# Minibinder mutations against protein GrpE

The target was protein GrpE from Eubacteriales.

Target sequence: MNEKLKNLKQEQEEAKLPAEQKILVTDSNEWAGTPAAVEEEIEIDPTKKPKPVPKKNRRGGQKVQQELEAAMELAEGNKEKYTRLLSEFDNMRNRNAKENAEMADKGSMETLKKILPVIDNLERAIETVAPEEKNSFEEGVEKIYKQLMDTLEEIGVVPMNAVGKEFDPTFHNAVIHEEDENELENTVVEEMQKGYMYKDYVLRHAMVKVVN

Starting binder sequence: SIERKIEIVIGFINDFEAIIADLEELRDGTDNKYGKSILRSIIRMLKKALSMSKSLLKVLRKELAEAEAAANS

A model of the two together, with the target as the first chain:
């Protein structure tokens, strides 16, 4: 028992036990510290068959076969425990990685929110200047704006483009409301301040004008 | 007017400098390695935008000086 289990633990192929302290030691102590399988006394049954003597209790192939079957069952049980532990470890590792990514994403939102007012100002500066002529100011501001928006898109920040869509309080804040009938909120006709998504998160709600 | 455009660009420069300073402080004070990568990218983006804004300011100041020289001749 003890020898085979030790070898099982060490030479067996998959030998990548994560350091489980010894699941196997537990059963070997059910009877005073001797590996469980070895307690069998050597009550010889001479009538049956000649069985082992050299360290062998060969008073019967049956007894040796029973010890072998018990060792194999124990090894199979330990293999099943090891496999389940690996699966549990993988599940925990995957869950921790997902939680870490989500926390990083939420922390990034605070940073990204600080940039949006400057983008709004860049857009306003572009809108104030007529676009028909080549203008150093407009050209310069547009280059800055494009560089920022290209980088934000790579990070995962995209505008909502709310105009023409149905109003949805999850994404939009209605700041101007043109119809006062009993009709429900329905169509966004203008974005007063652009809303942005960061991945699946709302980075900033769109401030919109709606029509009922 | 050129003077108003200069004021607007100075505003962008001040905004970028303030945000960069805040983000550099946050970067130096955090151990969140998943967030550090995006912080570095944002800081790099803002520093490039700051450099472009400073270059634009130089261009606008040259245009102002040329307009003033023409008006005085």
């Amino acid at each position: 028992m003890n020898e085979k289990l030790k070898n099982l633990k060490q030479e067996q192929e998959e030998a990548k036990l994560p350091a489980e302290q010894k699941i196997l030691v537990t059963d070997s102590n059910e009877w005073a510290g001797t590996p469980a399988a070895v307690e069998e006394e050597i009550e010889i049954d001479p009538t049956k068959k000649p069985k082992p003597v050299p360290k062998k209790n060969r008073r019967g192939g049956q007894k040796v076969q029973q010890e072998l079957e018990a060792a194999m069952e124990l090894a199979e049980g330990n293999k099943e425990k090891y496999t389940r532990l690996l699966s549990e470890f993988d599940n925990m590792r995957n869950r921790n990685a997902k939680e870490n990514a989500e926390m990083a994403d939420k922390g990034s939102m605070e940073t990204l929110k600080k940039i949006l007012p400057v983008i709004d100002n860049l857009e306003r500066a572009i809108e104030t200047v007529a676009p028909e002529e080549k203008n150093s100011f407009e050209e310069g501001v547009e280059k800055i704006y494009k560089q920022l928006m290209d980088t934000l898109e790579e990070i995962g920040v995209v505008p909502m483009n709310a105009v023409g869509k149905e109003f949805d309080p999850t994404f939009h804040n209605a700041v101007i409301h043109e119809e006062d009938e009993n009709e429900l909120e329905n169509t966004v006709v203008e974005e007063m301040q652009k809303g942005y998504m960061y991945k699946d998160y709302v980075l900033r709600h769109a401030m919109v004008k709606v029509v009922n | 007017s050129i003077e108003r455009k200069i004021e607007i660009v100075i505003g962008f420069i001040n905004d970028f400098e303030a945000i960069i300073a805040d983000l550099e402080e946050l970067r130096d004070g955090t151990d969140n390695k998943y967030g550090k990568s995006i912080l570095r990218s944002i800081i790099r983006m803002l520093k490039k935008a700051l450099s472009m804004s400073k270059s634009l300011l130089k261009v606008l100041r040259k245009e102002l000086a040329e307009a003033e020289a023409a008006a005085n001749s």

All structures and binding effects here were predicted by a model, and experiments might show something different.

## D22E and E63R

Together, D22E and E63R were predicted to impair binding relative to the starting binder, the first template. On binder helix 1, the longer Glu22 formed a salt bridge with target Lys114, which Asp22 had only grazed. On helix 2, Arg63 kept Glu63's hydrogen bond to target Ser136. These contacts did not explain the decline.

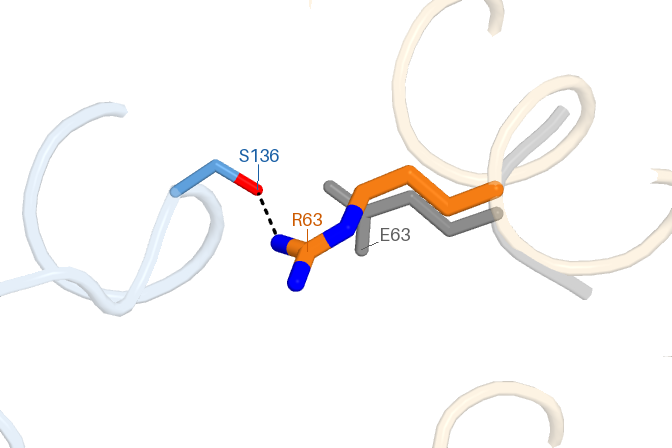
E63R beside target Ser136, with the old side chain gray, the new one orange and target residues blue. The close-ups each come from a single predicted structure, whose polar contacts are dashed; the text follows the consensus of the predictions, so the two can differ.

## M45I

With M45I applied, predicted binding weakened. Met45, on binder helix 2, had packed against target Leu148, Thr151 and Leu152. The shorter, branched isoleucine lost Leu152, suggesting that reach mattered in this largely nonpolar patch.

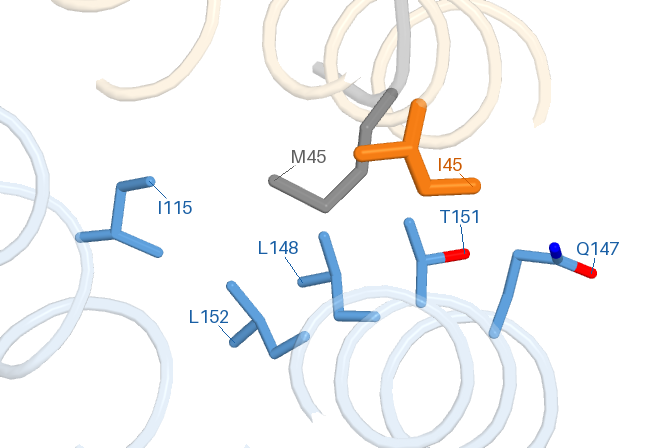
M45I with target Leu148, Thr151 and Leu152.

## I8F and F16A

In modelled binding, I8F with F16A was a step backward from the template. On helix 1, Phe8 retained Ile8's contact with target Phe137 and added Asn121, Leu122 and Ala125. Ala16, however, gave up Phe16's packing on target Val118, Ile144 and Leu148. Binder Phe12 picked up the first two but left target Asn121 and Val141. The new ring may not have made up for the one removed.

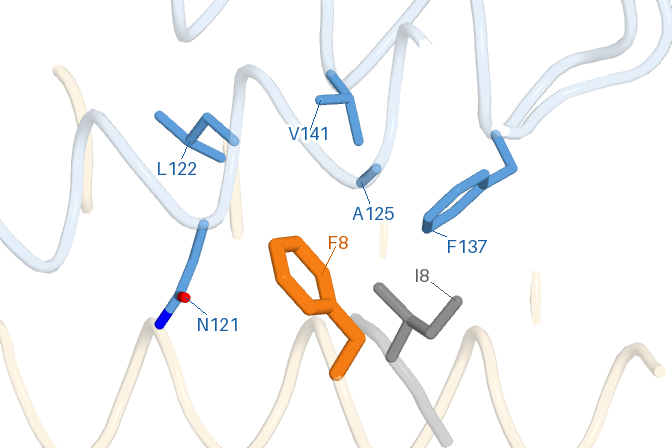
I8F with target Asn121, Leu122, Ala125 and Phe137.

## Y34F and L56V

The design carrying Y34F and L56V was classed as reducing predicted affinity. Without its hydroxyl, binder residue 34 on helix 2 kept target Ala104 but lost Asn100. The smaller Val56 still lay against target Gly140, as leucine had. Neither mutation could be blamed separately.

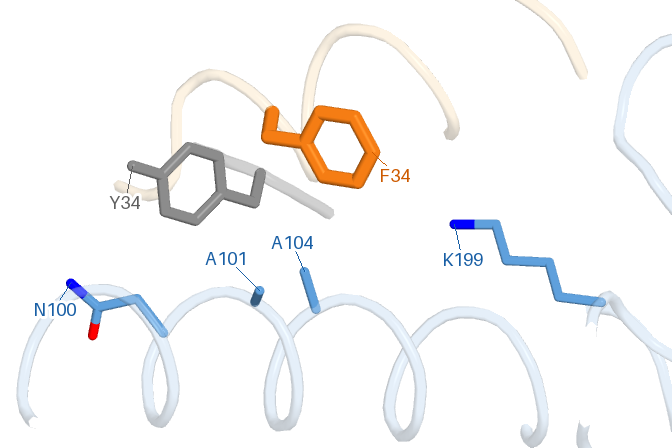
Y34F with target Asn100, Ala101 and Ala104.

## F12A and D22Q

The modelled grip of the F12A, D22Q design was far looser than the template's, and no reliable binding position emerged. Binder Phe12 had covered target Asn121, Leu122, Ala125 and Val141, whereas Asp22 had only brushed Lys114. Removing the large hydrophobic ring was therefore the likelier cause.

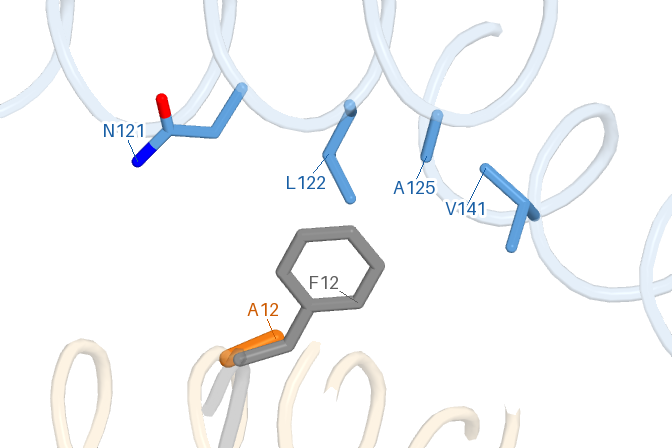
F12A with target Asn121, Leu122, Ala125 and Val141.

## Y34F and S41R

Y34F with S41R was predicted to improve binding, and this design became the template. Phe34 again kept target Ala104 and lost Asn100. On helix 2, Ser41 had made no consistent contact, but Arg41 just reached target Glu154 and Ile155. Its positive charge may have suited the glutamate, although no salt bridge appeared and S41R was never tried alone.

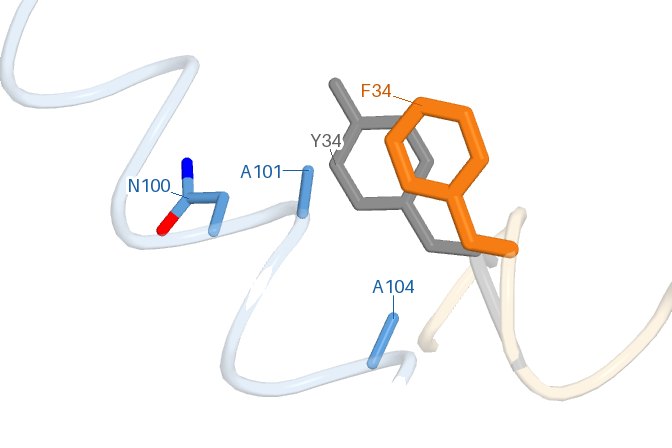
Y34F beside target Asn100, Ala101 and Ala104.

## K5M

When K5M was applied, computed binding weakened sharply, leaving the binder's placement uncertain. Lys5, early in helix 1, had packed on target Phe137. Methionine could offer similar nonpolar packing, so the lost charge may have mattered, although the contacts did not establish this.

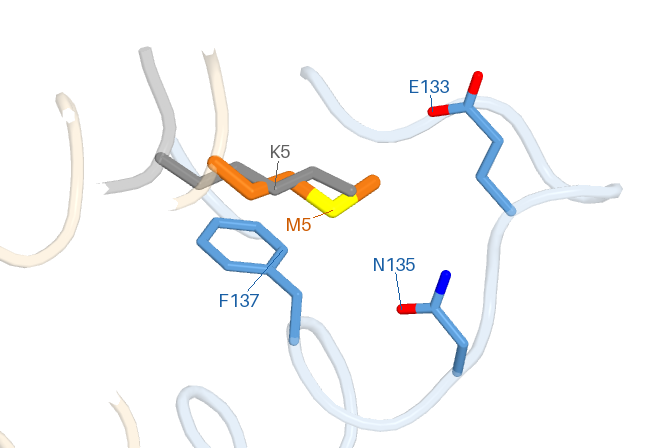
K5M with target Glu133, Asn135 and Phe137.

## E63A

For predicted binding, E63A was a large step backward. Glu63, late in helix 2, had hydrogen-bonded to target Ser136, while alanine made no lasting contact. This end of the helix appeared to need a polar side chain able to reach the serine.

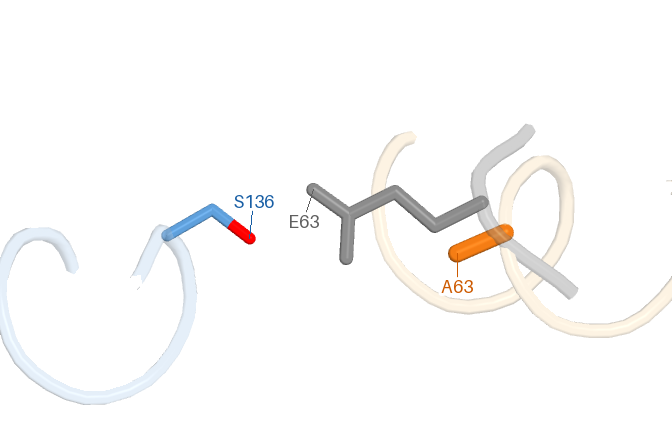
E63A with target Ser136.

## L56R

L56R was classed as strongly reducing predicted affinity. Binder Leu56 had rested on target Gly140, whose lack of a side chain allows close approach. Arg56 packed on target Phe137 instead, and the binder shifted. Binder Lys5 and Ile8 lost Phe137, though Arg4 gained a salt bridge with target Glu133. A long, charged residue probably fitted poorly over the glycine.

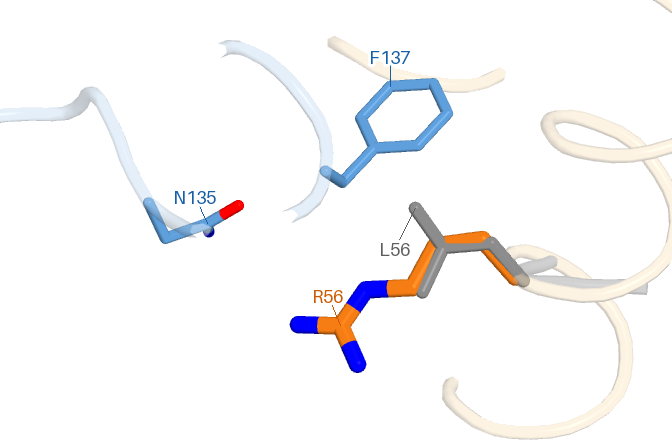
L56R with target Asn135 and Phe137, the old binder laid onto the new pose.

## I42S and M45F

The I42S, M45F design had a looser predicted grip than the template. On helix 2, Ile42 had packed on target Thr111 and Leu112, which the small, polar serine hardly reached. Phe45 kept methionine's packing and added target Ile155, but lost a backbone hydrogen bond to target Gln147. Either loss could have outweighed the added packing.

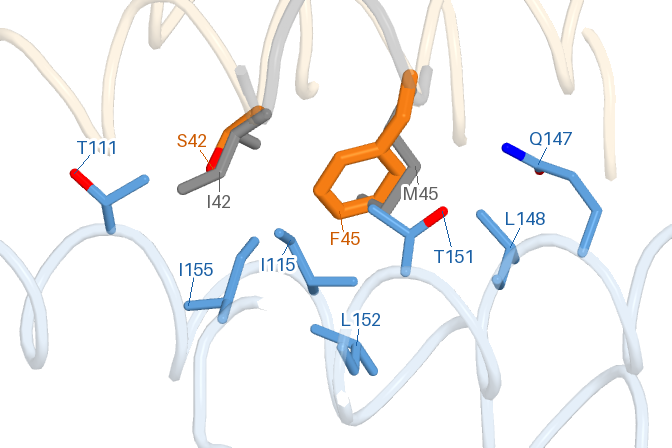
I42S and M45F with target Thr111, Ile115, Gln147, Leu148, Thr151, Leu152 and Ile155.

## M52F

M52F was expected to impair binding severely, and the model could not place the binder with confidence. Met52, on helix 2, had fitted against target Lys143, Ile144 and Gln147. A rigid ring may have been unable to follow the surface that flexible methionine occupied.

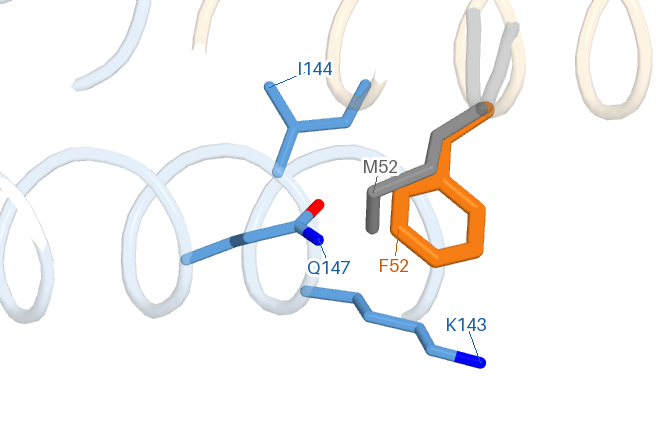
M52F with target Lys143, Ile144 and Gln147.

## L23F

With L23F applied, predicted binding stayed about the same, and the template was kept. On helix 1, Phe23 extended leucine's contact with target Thr111 to Lys114 and Ile115, while binder Ile42 lost Thr111. The extra bulk seemed to redistribute packing without much benefit.

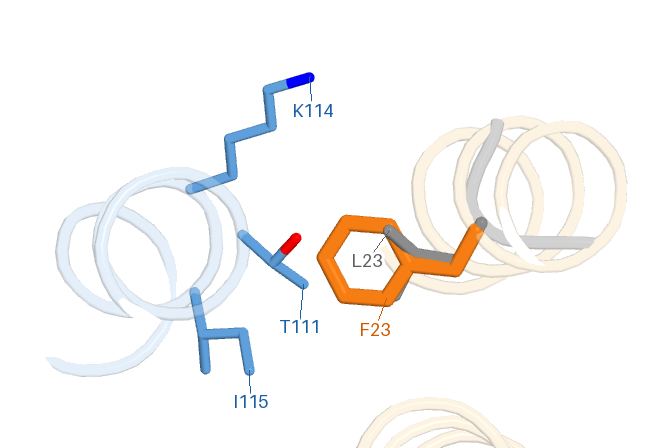
L23F with target Thr111, Lys114 and Ile115.

## G35Y

In modelled binding, G35Y was an improvement, and it was carried into the template. Gly35, early in helix 2, had scarcely met target Ala104. Tyrosine packed on target Ala104, Gly107 and Ser108, and hydrogen-bonded to Thr111 and the Gly107 backbone. Binder Asn32 also gained a hydrogen bond to the target Asn100 backbone, although Ile42 lost target Thr111. These small target residues apparently left room for a ring while offering partners for its hydroxyl.

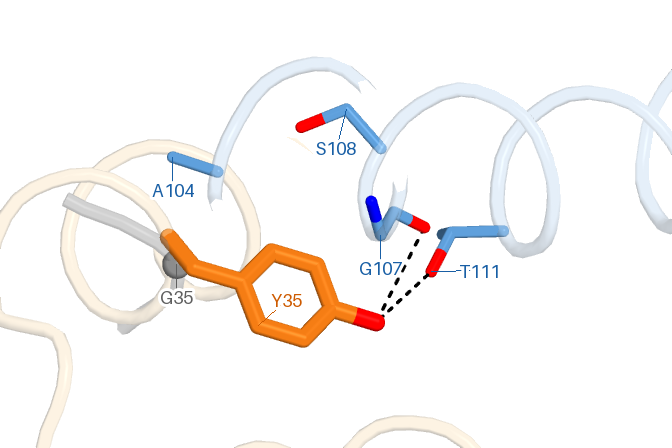
G35Y with target Ala104, Gly107, Ser108 and Thr111.

## F12L and L60I

F12L with L60I was classed as roughly neutral for predicted affinity and was not retained. Binder Leu12 kept target Leu122 but lost Asn121 and Val141. On helix 2, Ile60 packed on target Phe137 as leucine had. Position 12 thus seemed to need hydrophobic bulk, but not necessarily a ring.

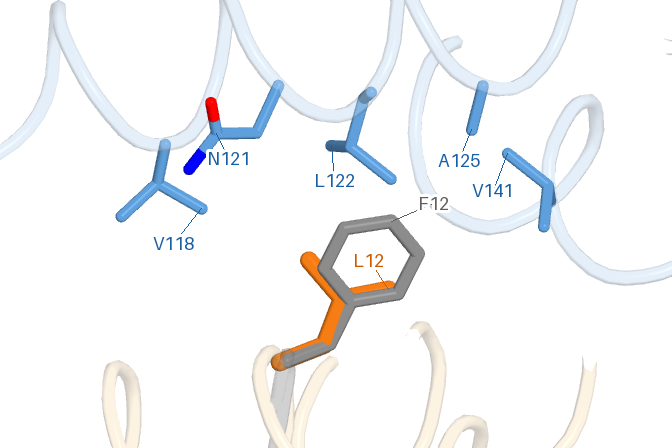
F12L with target Asn121, Leu122 and Val141.

## E63K

The E63K design's predicted grip was about as tight as before, so the template stood. Binder Lys63 preserved the hydrogen bond to target Ser136 despite the reversed charge. Set beside E63A, this suggested that hydrogen bonding mattered more than the sign of the charge. Arginine had also kept the bond, but its effect was confounded by D22E.

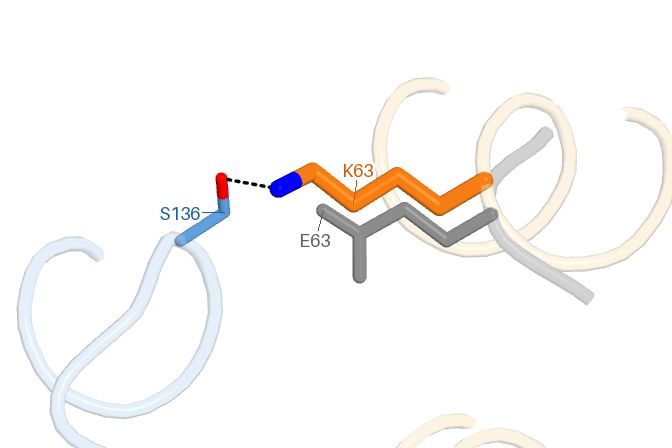
E63K with target Ser136.

## L23N and F34Y

L23N with F34Y made little difference to predicted binding, and neither was kept. Binder Asn23 still contacted target Thr111, and Tyr34 added target Ala101 to Phe34's contact with Asn100. Binder Asp22 gained a salt bridge with target Lys114, while Tyr35 lost its hydrogen bond to Thr111. Gains and losses may have balanced.

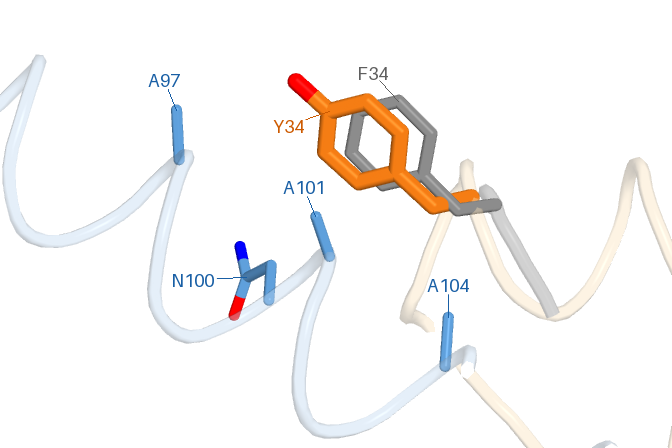
F34Y with target Asn100, Ala101 and Ala104.

## V9R and E63K

When V9R and E63K were applied, computed binding weakened greatly, with no dependable bound arrangement. On helix 1, Val9 had packed on target Phe137. Because E63K alone had been about neutral, V9R was the likely cause, probably by forcing a bulky, charged group into a hydrophobic contact.

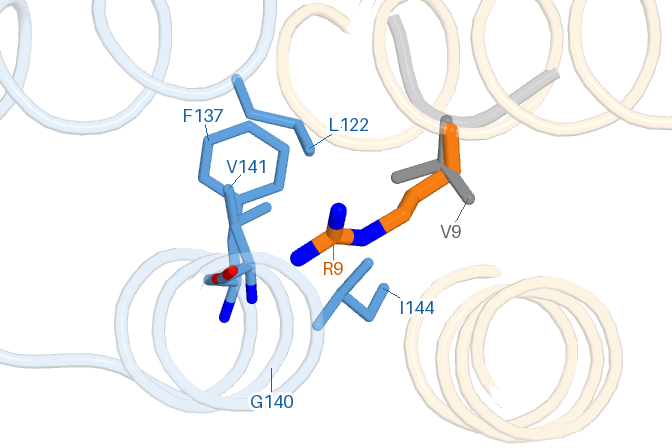
V9R with target Leu122, Phe137, Gly140, Val141 and Ile144, the variant laid onto the earlier design's pose.

## What the predictions favored

The best design carried Y34F, G35Y and S41R. It was predicted to bind far better than the starting binder, with a confidently modelled interface.

Final binder sequence: SIERKIEIVIGFINDFEAIIADLEELRDGTDNKFYKSILRRIIRMLKKALSMSKSLLKVLRKELAEAEAAANS

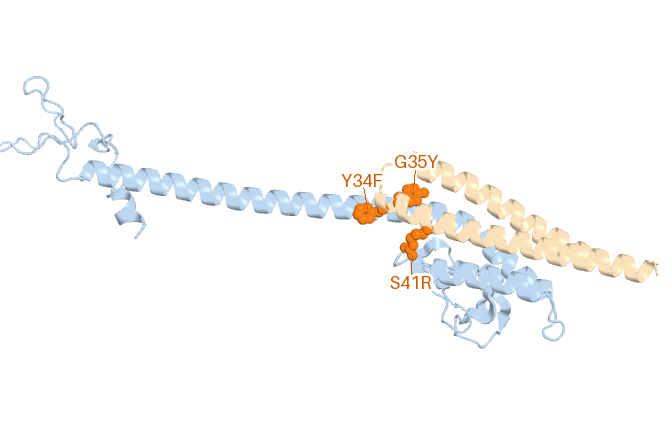
The final complex, with the target pale blue, the binder pale orange and side chains that differ from the start as orange spheres.

The predictions favored a largely hydrophobic face across both binder helices. Binder Lys5, Ile8, Val9 and Leu60 surrounded target Phe137. Position 12 suited phenylalanine or leucine against target Leu122, while Phe16 covered target Val118, Ile144 and Leu148. Binder Ile42 packed on target Leu112, and flexible methionines suited position 45, by target Leu148 and Leu152, and position 52, by Ile144.

Around that core, the model favored binder Tyr35 over the small target residues near Gly107, and a long hydrogen-bonding side chain at 63 for target Ser136. Arg41 with Phe34 helped as a pair, while position 23 appeared tolerant.

The predictions argued against arginine at binder positions 9 and 56, methionine at 5, isoleucine at 45, phenylalanine at 52 and alanine at 63. Shrinking positions 12 or 16 to alanine, or 42 to serine, also looked unfavorable, although each was tried only alongside another mutation.